The target is a redoxin domain-containing protein from Actinomycetes, or possibly one domain of it. The site combines a hydrophobic patch, where a loop runs into a helix, with polar residues on neighboring helices and loops.

Target sequence: MAAGMLALAACGGSDPEPGGAAGADGGTDPPVDLSFTVPTVDGGEFAGTSLAGKPAVLWFWAPWCVTCVAEAPHVSALADDYAGQVTVVGVAGLDDSIENMQQFIDLTDIANFPQLADPDGVVWQRFEITEQSSFVILDEHGVVDQRGLLNPADLPAQLDRLVA

The starting design, an 84-residue minibinder: NNAELLKFILERYKFRNEDDLRRAFERLGAKDVIDFLREALRDMDPDDFESLSGFSKEDFLDFLDEYAEEGGDEVFDEFFARLR

Every structure and binding outcome here comes from computation, with nothing measured in a lab. Each mutant is built on and compared with the template, meaning the best design so far. Replacements are always in the binder.

The first mutant combines Y13->H and D20->E. Loop residue Y13 lies against target P63 and W64 and hydrogen-bonds to D95 and N100, while D20, in binder helix 2, hydrogen-bonds to target Q132. The model finds this mutant less likely to bind and cannot place it reliably. Histidine may fall short of tyrosine's partners, but either replacement could be responsible.

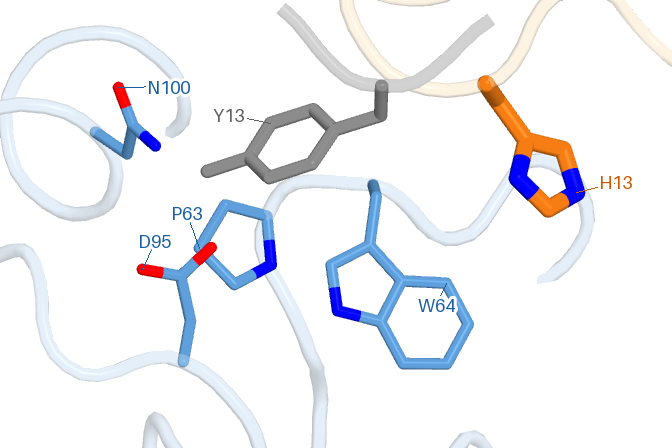
Y13->H, with the old side chain in gray, the new one in orange, and target P63, W64, D95 and N100 in blue. The close-ups each come from a single predicted structure, whose polar contacts are dashed; the discussion ignores those that don't recur across predictions.

L28->P alters the loop after helix 2, where leucine rests against target N151. Predicted binding becomes far more likely, and this is the new template. The binder shifts: P28 meets target L149 as well as N151, I9 gains target W64 and V69, and Y13 lets go of target P63 and D95. Proline restricts the backbone, which may hold the loop in a shape that seats the whole binder better.

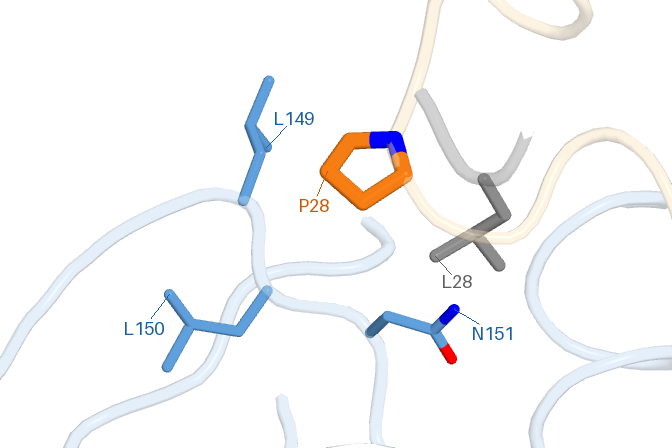
L28->P near target L149, L150 and N151, with the old binder laid onto the new pose.

Next come I9->L and G29->T. In helix 1, I9 nestles among target W64, V66, V69 and F104, while loop residue G29 grazes target N151. The pair is far less likely to bind, by the model, and yields no dependable pose. Leucine's different branching may fit the hydrophobic patch poorly, though the threonine's effect cannot be separated out.

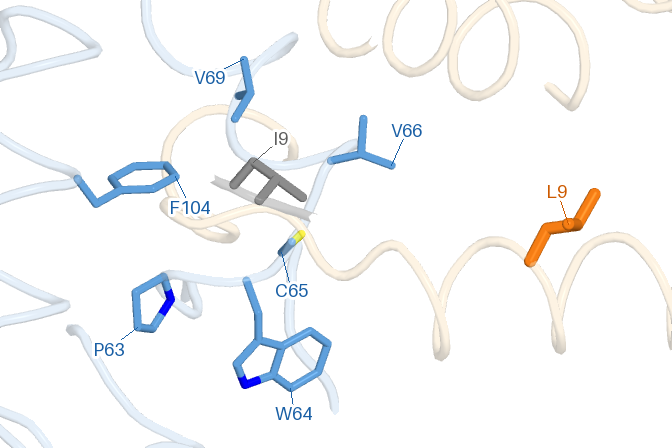
I9->L among target W64, V66, V69 and F104, with the mutant laid onto the earlier design's pose.

F8->R and R12->L both fall in helix 1. F8 covers target N100, Q103, F104 and L107, and R12 hydrogen-bonds to target N100. The modelled chance of binding drops, so the template stays. In a shifted pose, R8 hydrogen-bonds to target N100 and Q103, and L12 touches target P63, W64 and N100. Binder positions 8 and 9 both lose target F104, suggesting that the new contacts do not repay the lost hydrophobic packing.

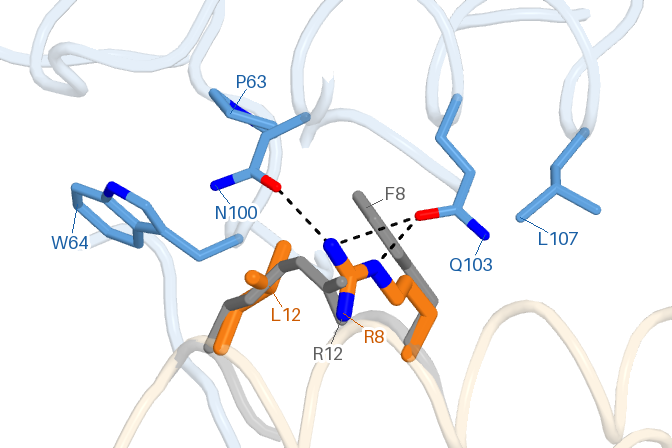
F8->R and R12->L near target W64, N100, Q103 and L107, with the old binder laid onto the new pose.

R27->K changes a loop arginine that forms a salt bridge with target E131, hydrogen-bonds to target Q132 and S133, and leans on L149. Although the charge is preserved, the model rates binding far less likely. Of those partners, lysine keeps only L149. The site probably needs arginine's flat guanidinium group, which reaches further and can bridge several acceptors.

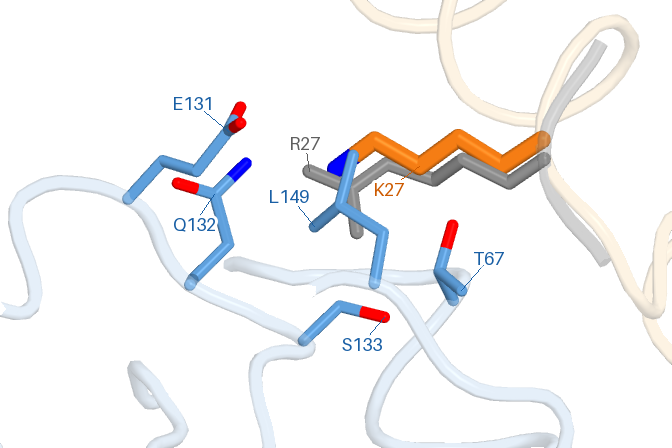
R27->K beside target E131, Q132, S133 and L149.

The next mutant carries L5->Q, I9->V and K14->P. In helix 1, L5 touches target V69, L107 and T108, and I9 sits in the hydrophobic patch. Loop residue K14 has no lasting partner. This combination is more likely to bind, by the model, and all three are carried forward. Q5 keeps target V69 and L107 and adds a hydrogen bond to the L107 backbone, while V9 meets target W64, C65 and V66. The added bond, the smaller side chain or a stiffer loop could each contribute.

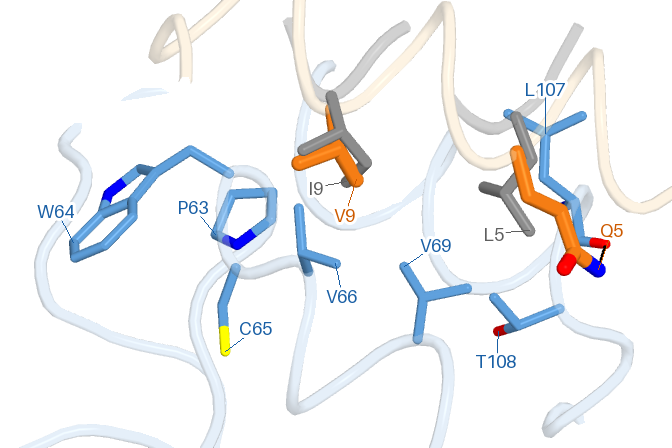
I9->V and L5->Q with target W64, C65, V66, V69 and L107.

E4->D shortens a helix 1 residue that only brushes target L107. The predicted likelihood of binding is about the same, and E4 stays. Aspartate makes equally faint contact, as one might expect at the rim of an interface.

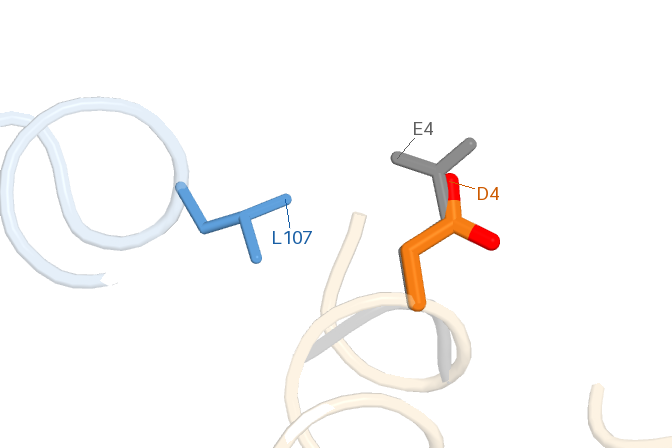
E4->D next to target L107.

A24->I, in helix 2, is paired with G29->S. The old residues just reach target T67 and N151, respectively. By the model, binding is more likely, and the mutant becomes the template. I24 still only skims T67, but S29 hydrogen-bonds to target E71, and the P28 backbone gains a bond to target N151. A hydroxyl suits a carboxylate partner, so serine is a plausible contributor, though it is not tested alone.

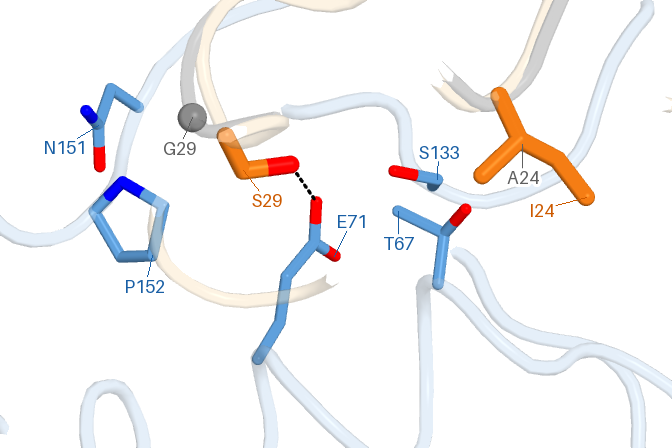
G29->S and A24->I with target T67, E71 and N151.

R16->N, P28->S and D32->E arrive together. Loop residue R16 has no regular partner, P28 lies along target L149, L150 and N151, and D32 in helix 3 hydrogen-bonds to target H74. The model sees binding as about equally likely, so none is kept. S28 retains the backbone bond to N151 but loses proline's packing, and E32 moves its hydrogen bond to N151. Binder R27 also trades target E131 for E71, so gains and losses may cancel.

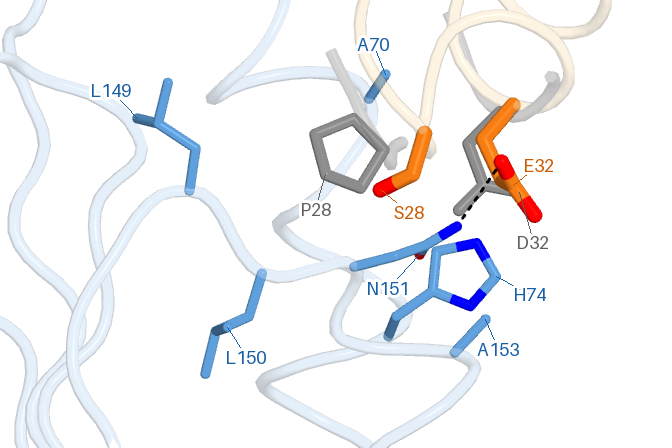
P28->S and D32->E with target H74, L149, L150 and N151.

F15->I replaces a loop phenylalanine that contacts target V66. The result is more likely to bind in the model's estimate, and it takes over as template. I15 has no consistent target contact, so its own interactions do not explain the gain. The effect may be indirect: binder I24 now reaches target V66 and bonds through its backbone to T67, and R27 regains target L149.

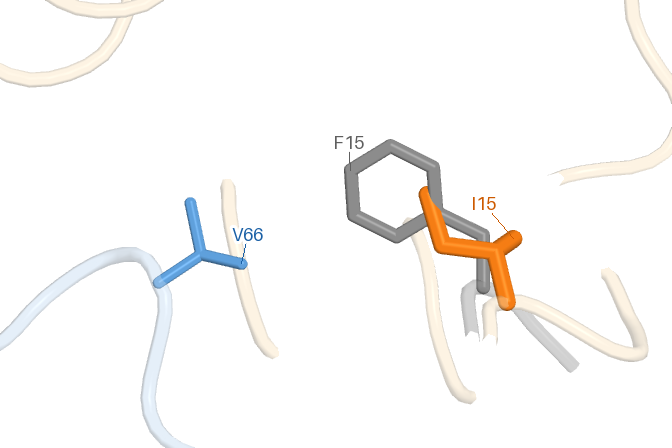
F15->I beside target V66.

R23->K affects a helix 2 residue in light contact with target T67 and Q132. Predicted binding is about as likely as before, and the template is unchanged. Lysine merely brushes T67. Unlike R27, this arginine has no salt bridge to lose in the template, which probably explains the tolerance.

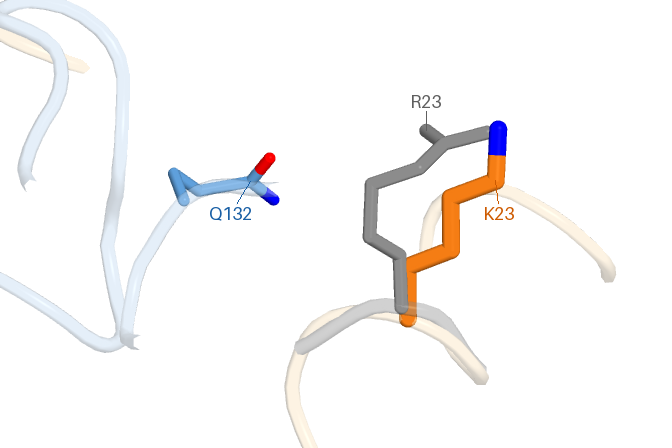
R23->K near target Q132.

P28->N returns to the proline lying along target L149, L150 and N151. This mutant is less likely to bind, by the model, and proline stays. Asparagine keeps the N151 contacts and hydrogen-bonds to the L149 backbone, but loses the packing against L149 and L150. Binder S29 also sits less snugly against target E71. The ring's shape and rigidity seem to be worth more than an added polar bond.

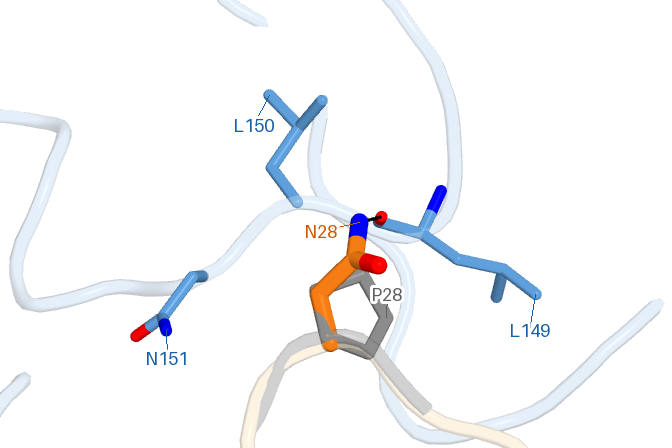
P28->N with target L149, L150 and N151.

V9->L enlarges a side chain surrounded by target W64, C65, V66, V69 and F104. The model judges binding far less likely. Leucine keeps V66 and V69 and reaches target L107, but loses W64, C65 and F104, while binder L6 and F8 also shed contacts. Together with the earlier I9->L mutant, this suggests that the patch suits side chains branching close to the backbone, as valine and isoleucine do.

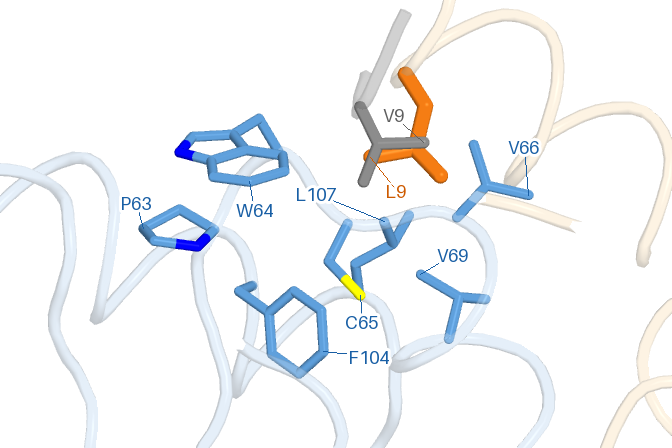
V9->L among target W64, C65, V66, V69, F104 and L107.

E4->V and L10->R change helix 1 residues that scarcely meet target L107 and V66, respectively. Binding comes out far less likely in the prediction, with no trustworthy placement of the binder. Such slight contacts do not account for this. Arginine might bring charge too near the hydrophobic patch or disturb the binder's own core, but the valine could also matter.

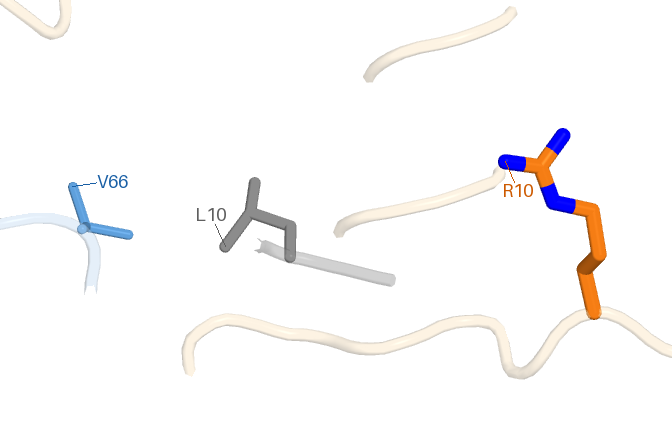
L10->R near target V66, with the mutant laid onto the earlier design's pose.

L37->M swaps a helix 3 residue at the fringe of target V66. The modelled chance of binding hardly moves, so leucine is retained. Both M37 and binder L10 now press against V66, but extra contact with an already well-covered residue apparently adds little.

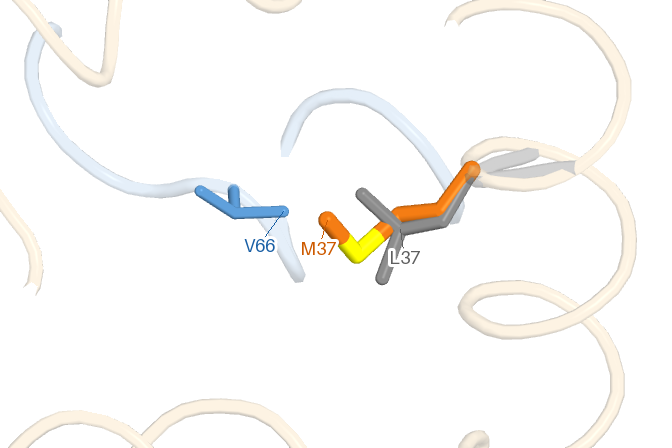
L37->M beside target V66.

The best design overall is the template established by F15->I. It carries L5->Q, I9->V, K14->P, F15->I, A24->I, L28->P and G29->S. By the model, it is far more likely to bind than the starting design, and its interface is predicted with confidence.

Final sequence: NNAEQLKFVLERYPIRNEDDLRRIFERPSAKDVIDFLREALRDMDPDDFESLSGFSKEDFLDFLDEYAEEGGDEVFDEFFARLR

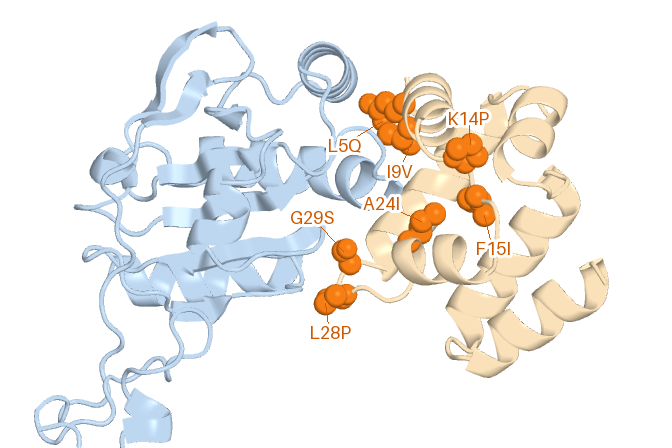
The final complex, with the target in pale blue, the binder in pale orange, and side chains that differ from the start as orange spheres.

Against this target, the predictions favor a close hydrophobic fit bordered by specific polar contacts. In binder helix 1, that means a compact, beta-branched V9 against target W64, C65, V66, V69 and F104, with an aromatic F8 over F104 and L107. On either side, Q5 hydrogen-bonds to the target's L107 backbone and R12 to its N100 and Q103. Binder L6, I24, V33 and F36 add nonpolar cover along the target helix from V66 to A70.

In the loop after helix 2, the predictions favor arginine at 27 for target E131 and proline at 28 along target L149 to N151. Small polar side chains complete this edge, with S29 meeting target E71 and helix 3's D32 meeting target H74. Avoid leucine at 9, lysine at 27 and asparagine at 28, and be wary of the pairs Y13->H with D20->E, F8->R with R12->L, and E4->V with L10->R. Conservative replacements at peripheral positions 4, 23 and 37 make little predicted difference, whereas equally modest ones at 9 and 27 can be very costly.